Tuning a Nanobody Against an LprI N-Terminal Domain

The nanobody in this tutorial covers a mostly helical face of its target, where acidic, basic and aromatic side chains lie close together. The target is a lysozyme inhibitor LprI N-terminal domain-containing protein from Betaproteobacteria, and the sequence shown may be one domain of it. Every structure and every outcome below is a computer model's opinion of the interface, not a laboratory measurement.

Target sequence: MSAEFEYIAVDLDNDQKKLILKLASLWVRDEVTQADLNNNRKKWIRFRKYALSEVAGELAYYLNRSKNAYQSAYLDELIEHLEAYL

Starting nanobody: EVQLVESGGGLVRAGGSLRLSCAASLRSSDLVIVAMGWFRQDPGKEREFVAAINWYRGRTSYPDSVKGRFTISKDNARNAVYLQMNNLKPEDTAVYYCAVNLLDLDSITFNWYWGQGTQVTVSS

Residues are numbered sequentially along each chain, not by an antibody numbering scheme. A nanobody binds mainly through three loops, CDR1, CDR2 and CDR3. In the starting model, CDR1 placed V32 against the target's D15, and V34 and A35 against its Y74 and Y70. In CDR2, A52 lay on Y70, Y56 nestled among Q16, Y74, E77, L78 and H81, and R57 and R59 both engaged E77. CDR3 added a largely hydrophobic patch: L103 on L19, L105 on K18 and K22, I108 on K22, L23 and Y62, F110 on Q71, and W112 on Y70. Each round below changed one or two binder residues in the parent, the best design so far.

The first round combined I33F in CDR1 with R59L in CDR2. The pair was predicted to impair binding severely, so the parent stayed as it was. I33 had made only slight contact with the target's Y74, while R59 had formed a salt bridge with E77. With both changes, the model no longer settled on a trustworthy placement. Leucine has no charge to offer E77, which may account for part of the loss, but the two changes were not separated.

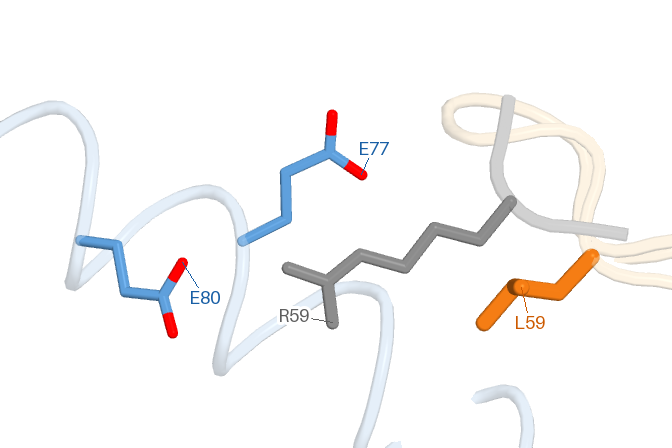
R59L, with the old side chain in gray, the new one in orange, and the target's E77 and E80 in blue. Only one of the repeated predictions is pictured each time, with dashes for its possible hydrogen bonds; the text follows the consensus of the predictions, so the two can differ.

The next round paired N54V with R57K, both in CDR2. Predicted affinity increased plainly, and both changes were carried into the new parent. N54 had only grazed the target's Y70, A73 and E77, whereas V54 packed against A73 and Y74. K57 kept the backbone hydrogen bond and the packing at E77 but gave up R57's hydrogen bond to H81. Valine's hydrophobic side chain probably suits A73 and Y74 better than a polar asparagine, though the credit cannot be divided between the two changes.

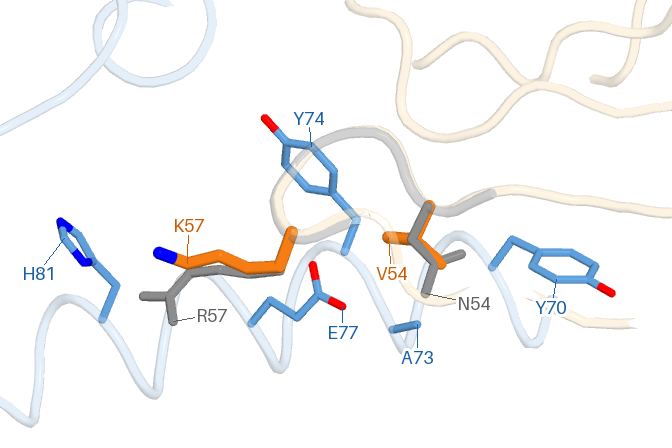
N54V and R57K, shown with the target's Y70, A73, Y74, E77 and H81.

Y56Q in CDR2 and L105K in CDR3 were then tried together. The double change scored far below the parent and was dropped. Y56 had packed on five target residues and hydrogen-bonded to H81, and L105 had rested on K18 and K22. No reliable placement remained. One likely contributor is that K105 would bring a positive charge toward two target lysines, but the pair leaves each change's share unknown.

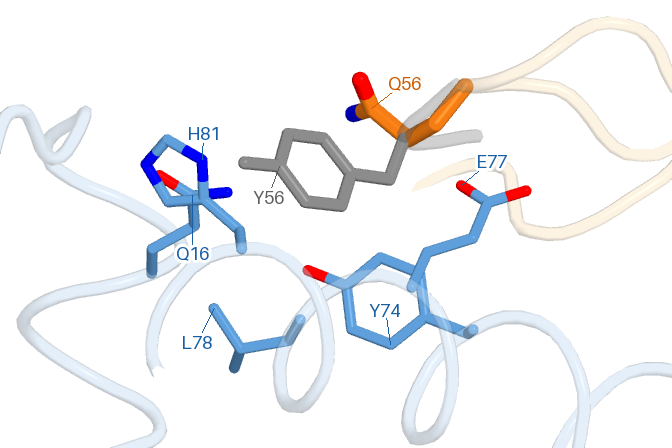
Y56Q, shown with the target's Q16, Y74, E77, L78 and H81.

V32P altered CDR1 on its own. It was expected to reduce affinity greatly, and the parent was kept. V32 had packed on the target's D15; with proline there, the model lost confidence in the whole arrangement. Proline's rigid ring may have disturbed the shape of the loop.

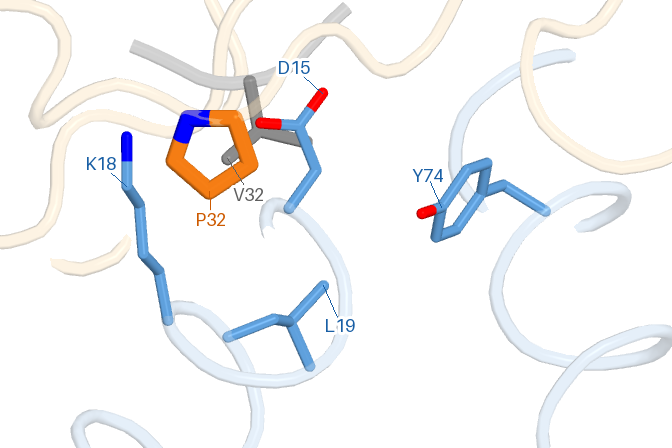
V32P, shown with the target's D15, K18, L19 and Y74.

V32R tested a long, positively charged side chain at the same position. Predicted affinity again decreased sharply, and the parent did not change. An arginine near D15 might seem attractive on charge alone, yet the model found no dependable pose. The contacts do not show why; the side chain's much greater size is one possible reason.

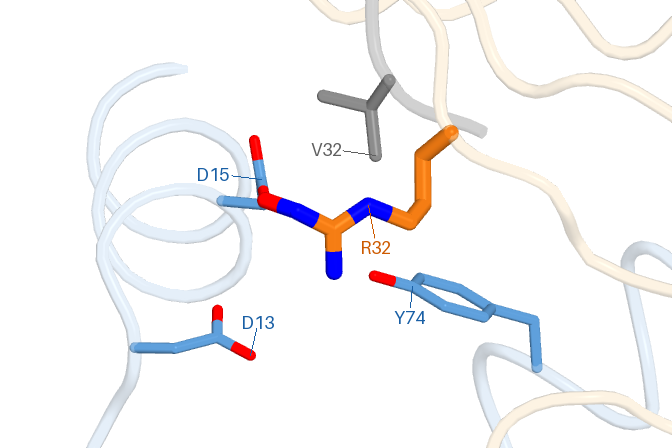
V32R, shown with the target's D13, D15 and Y74.

L105Y replaced a CDR3 leucine with a larger aromatic residue. The variant scored plainly below the parent and was set aside. Y105 still packed on the target's K22 but no longer on K18, and the neighboring I108 lost its packing on L23 and Y62. F110 gained contact with N68. The bulkier ring may have crowded this part of CDR3, costing more than the new contact returned.

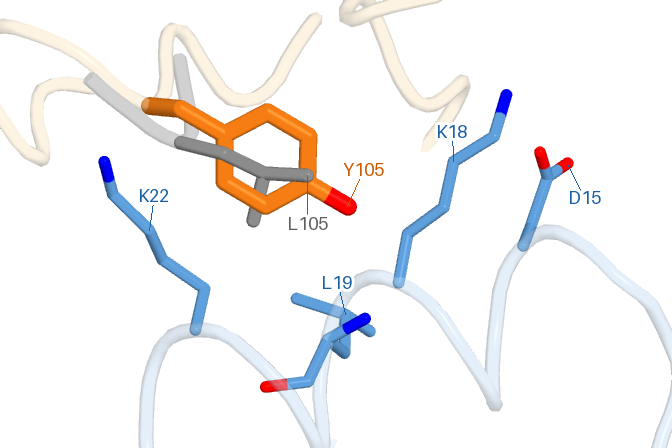
L105Y, shown with the target's D15, K18, L19 and K22.

Y56H kept a ring in the center of CDR2 but made it smaller and more polar. It was predicted to impair binding severely, so Y56 remained. The tyrosine's contacts with Q16, Y74, E77, L78 and H81 gave way to a model without a convincing placement. Histidine probably offers too little hydrophobic surface to fill the same space.

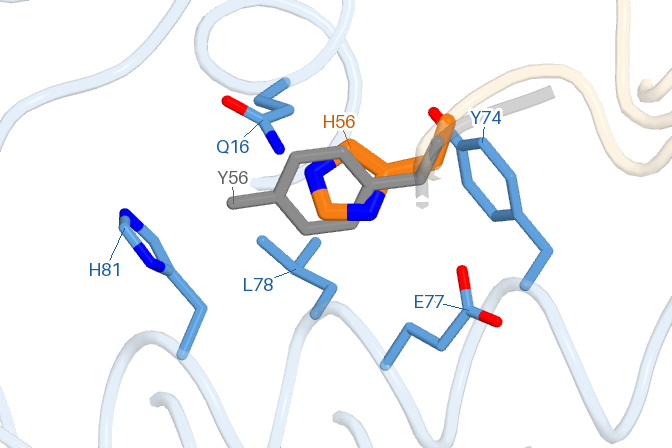
Y56H, shown with the target's Q16, Y74, E77, L78 and H81.

The following round joined Y56S with L105Y. The combination was expected to reduce affinity greatly, and neither change was kept. No clear binding arrangement survived. L105Y alone had been less damaging and had kept a defined interface, so the serine probably added much of the harm: it is far too small to replace tyrosine's broad packing.

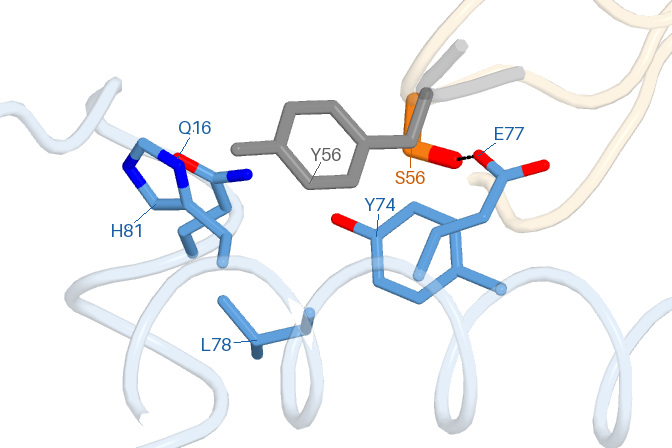
Y56S, shown with the target's Q16, Y74, E77, L78 and H81.

Y56R put a long, charged side chain in the tyrosine's place. It scored far below the parent, which was retained. This time the contacts were visible: R56 formed salt bridges with the target's D13 and E77 and packed on Q16, but tyrosine's contacts with Y74, L78 and H81 were gone. Nearby, A52 lost Y70, and V54 lost both A73 and Y74. New contacts from V34, L105 and F110 did not compensate. The likely lesson is that added charge could not replace the lost aromatic packing.

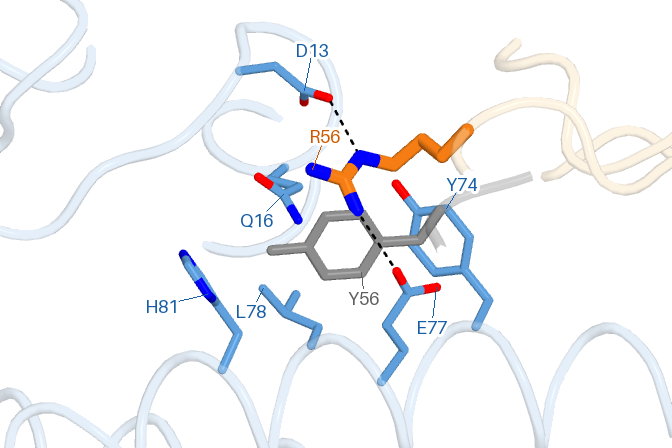
Y56R, shown with the target's D13, Q16, Y74, E77, L78 and H81.

K57Y changed the CDR2 residue beside Y56. Predicted affinity fell sharply, and K57 stayed in the parent. The lysine had packed on the target's E77 and hydrogen-bonded to it through its backbone; the tyrosine variant gave no reliable pose. Losing a positive charge next to an acidic residue is a plausible cause.

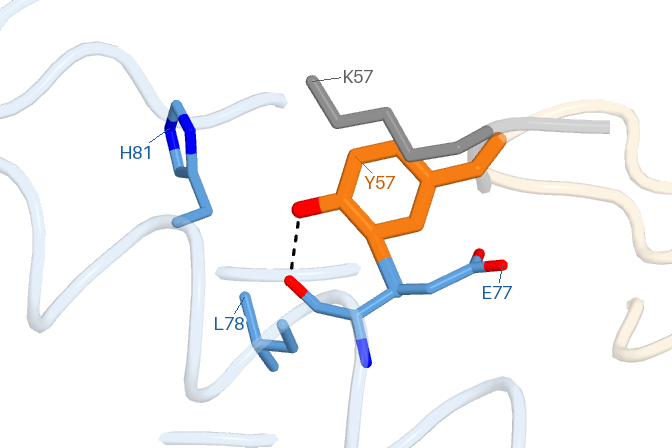
K57Y, shown with the target's E77, L78 and H81.

L105D placed an acidic residue in CDR3 near the target's K18 and K22. It was predicted to impair binding severely and was not adopted. Opposite charges might have been expected to help here, but the modelled interface lost its definition. Aspartate is short and polar, so it probably could not replace leucine's hydrophobic packing.

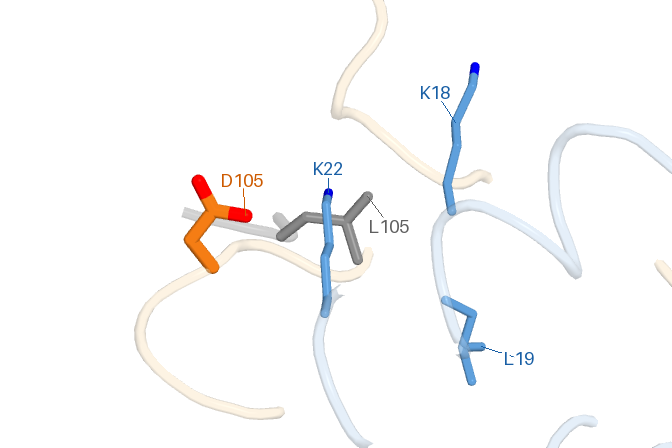
L105D, shown with the target's K18, L19 and K22.

N101Q lengthened a polar CDR3 side chain by one carbon. Predicted affinity was essentially unchanged, so the parent kept N101. Q101 gained a hydrogen bond to the target's N68, which N101 had scarcely touched. V34 also picked up Y70, and K57 gained packing and a hydrogen bond at H81, while W55 lost its packing on Y74. The extra contacts brought no predicted benefit, a reminder that counting them is not enough.

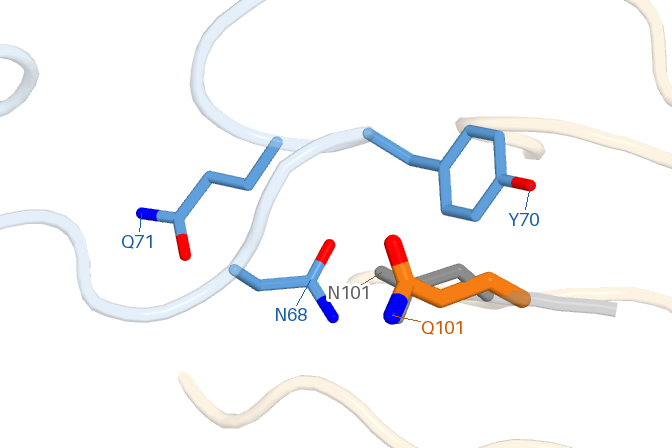
N101Q, shown with the target's N68, Y70 and Q71.

Y56T tried a small side chain that can still hydrogen-bond. The variant scored plainly below the parent, so Y56 was retained. T56 packed on the target's Y74 and E77 and hydrogen-bonded to E77, but lost Q16, L78 and H81. Its small size probably left much of the tyrosine's former space unfilled.

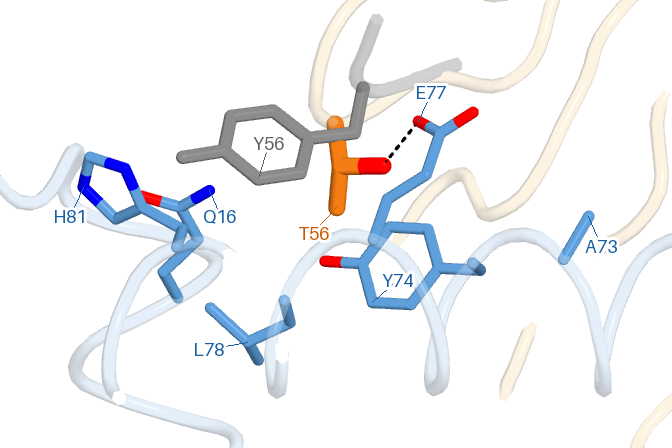
Y56T, shown with the target's Q16, A73, Y74, E77, L78 and H81.

Y56K and K57H changed two adjacent CDR2 residues. Together they were expected to reduce affinity greatly, and both were rejected. The model offered no dependable placement in which to compare contacts. The loss of the aromatic ring at 56 is a likely contributor, although the histidine's share cannot be told apart.

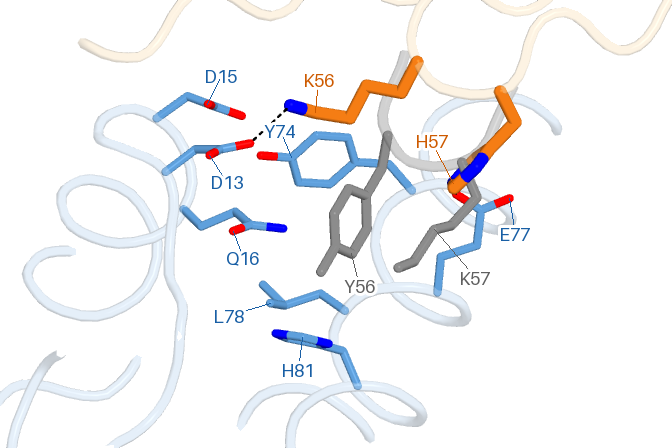
Y56K and K57H, shown with the target's D13, D15, Q16, Y74, E77, L78 and H81.

A52Q enlarged a small CDR2 residue lying against the target's Y70. Predicted affinity dropped sharply, and the alanine was kept. No trustworthy pose remained with glutamine in place. The longer, polar side chain may simply have been too large for the space beside Y70.

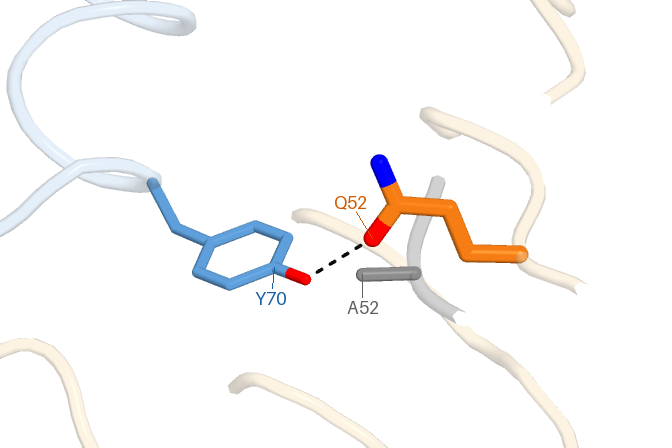
A52Q, shown with the target's Y70.

F110W exchanged one CDR3 aromatic residue for a larger one. Predicted affinity increased greatly, and W110 joined the parent. Like F110, it packed on the target's Q71. V34 gained Y70, K57 gained packing and a hydrogen bond at H81, and W55 lost Y74, but the same shifts had accompanied the neutral N101Q. The listed contacts therefore do not explain the size of the gain; tryptophan's larger aromatic surface may contribute.

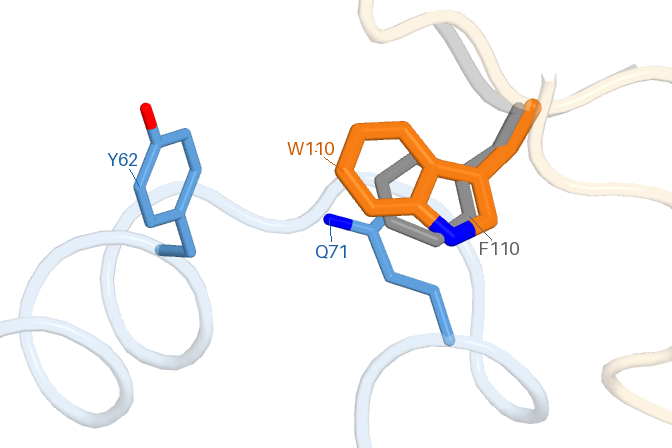
F110W, shown with the target's Y62 and Q71.

N101L returned to CDR3 with a hydrophobic side chain. It was predicted to improve binding plainly, and L101 was carried forward. N101 had barely reached the target's N68, whereas L101 packed on Y70. V34 lost its own contact with Y70 in exchange. A hydrophobic leucine probably suits that aromatic neighbor better than asparagine does.

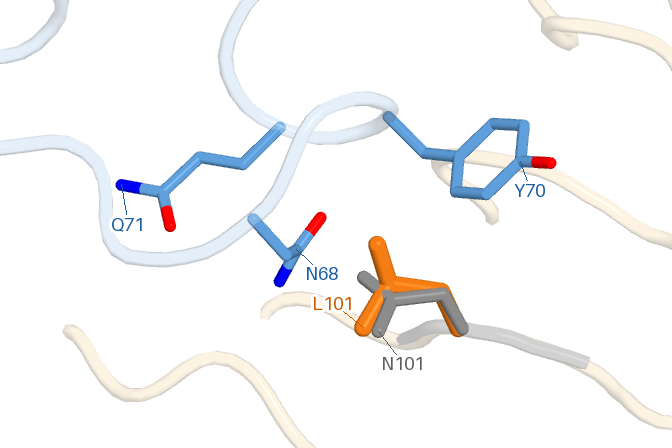
N101L, shown with the target's N68, Y70 and Q71.

K57R and L101N together restored the starting residues at both positions. The double change scored plainly below the parent, which kept K57 and L101. N101 lost the packing on the target's Y70 and again only brushed N68. R57 kept its contacts with E77 and its hydrogen bond to H81 but lost the packing on H81, and V54 lost E77. Since N101L had helped by itself, undoing it probably explains part of the drop; the arginine's share is unknown.

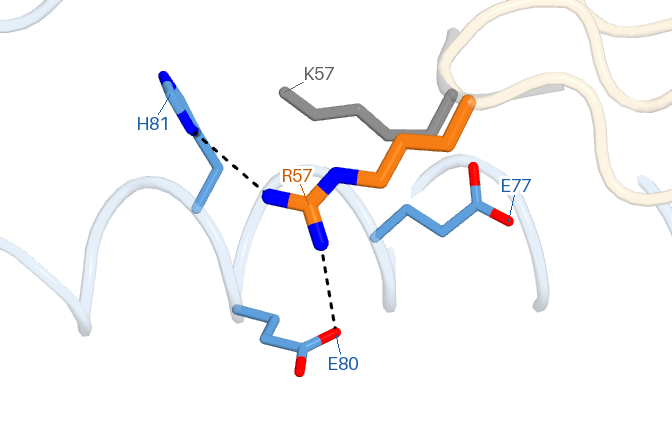
K57R, shown with the target's E77, E80 and H81.

I33S in CDR1 was combined with K57R in CDR2. The pair was predicted to impair binding severely, leaving the parent unchanged. S33 grazed the target's Y74 much as I33 had. R57 again kept E77 and the hydrogen bond to H81 without the packing there, and V54 again lost E77. These modest differences do not explain so large a fall, and the two changes were not separated.

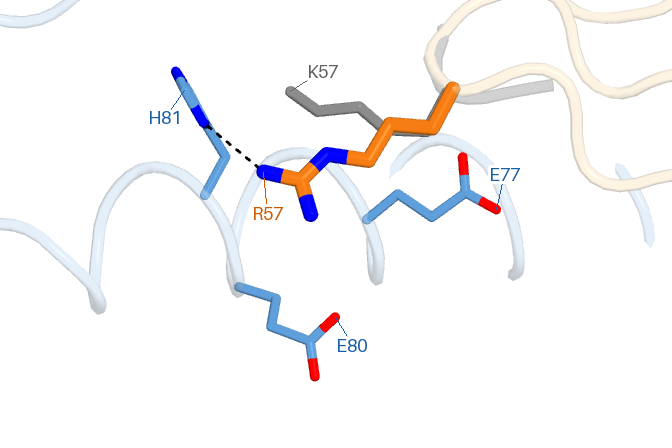
K57R, made alongside I33S, shown with the target's E77, E80 and H81.

The overall best design was therefore the parent carrying N54V, R57K, N101L and F110W, and its predicted affinity was far above that of the starting nanobody.

Final nanobody: EVQLVESGGGLVRAGGSLRLSCAASLRSSDLVIVAMGWFRQDPGKEREFVAAIVWYKGRTSYPDSVKGRFTISKDNARNAVYLQMNNLKPEDTAVYYCAVLLLDLDSITWNWYWGQGTQVTVSS

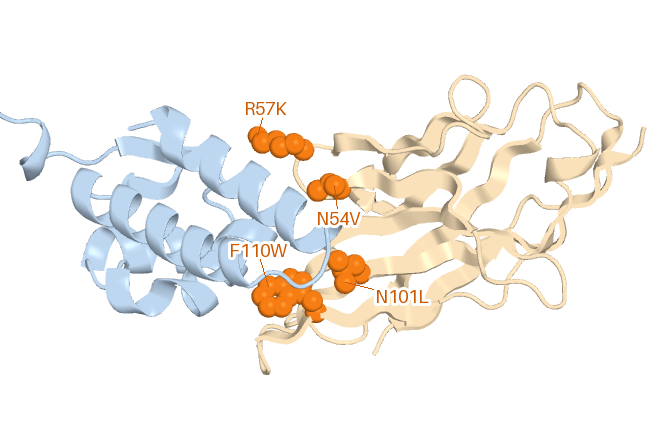
The whole final complex, with the target in pale blue, the binder in pale orange, and the side chains that differ from the start as orange spheres.

The predictions favor a binder that sets a broad, mostly hydrophobic surface against this helical face and keeps positive charge near the target's E77. Y56 is the clearest anchor. Histidine, arginine and threonine each scored lower there on their own, and glutamine, serine and lysine did so in combinations, so the position appears to need a large aromatic side chain that reaches Q16, Y74, L78 and H81 as well as E77. Beside it, K57 is favored over tyrosine, but its advantage over arginine was never isolated. R59 is worth keeping for its salt bridge with E77, though its only replacement came with another change. V54 looks useful against A73 and Y74, with the same caution, because it arrived together with K57.

In CDR1, V32 is best left as a compact hydrophobic residue, since both proline and arginine failed there. I33 was changed only in losing pairs, so its role remains open. A52 should stay small beside Y70. In CDR3, position 105 favors leucine over tyrosine or aspartate, and lysine fared badly there in a pair. Position 101 favors leucine, which reaches Y70, over asparagine or glutamine, and position 110 favors tryptophan over phenylalanine. The main things to avoid are trading Y56's packing for charge or a small polar group, putting bulk at position 52, and assuming that an extra hydrogen bond or salt bridge will raise predicted affinity.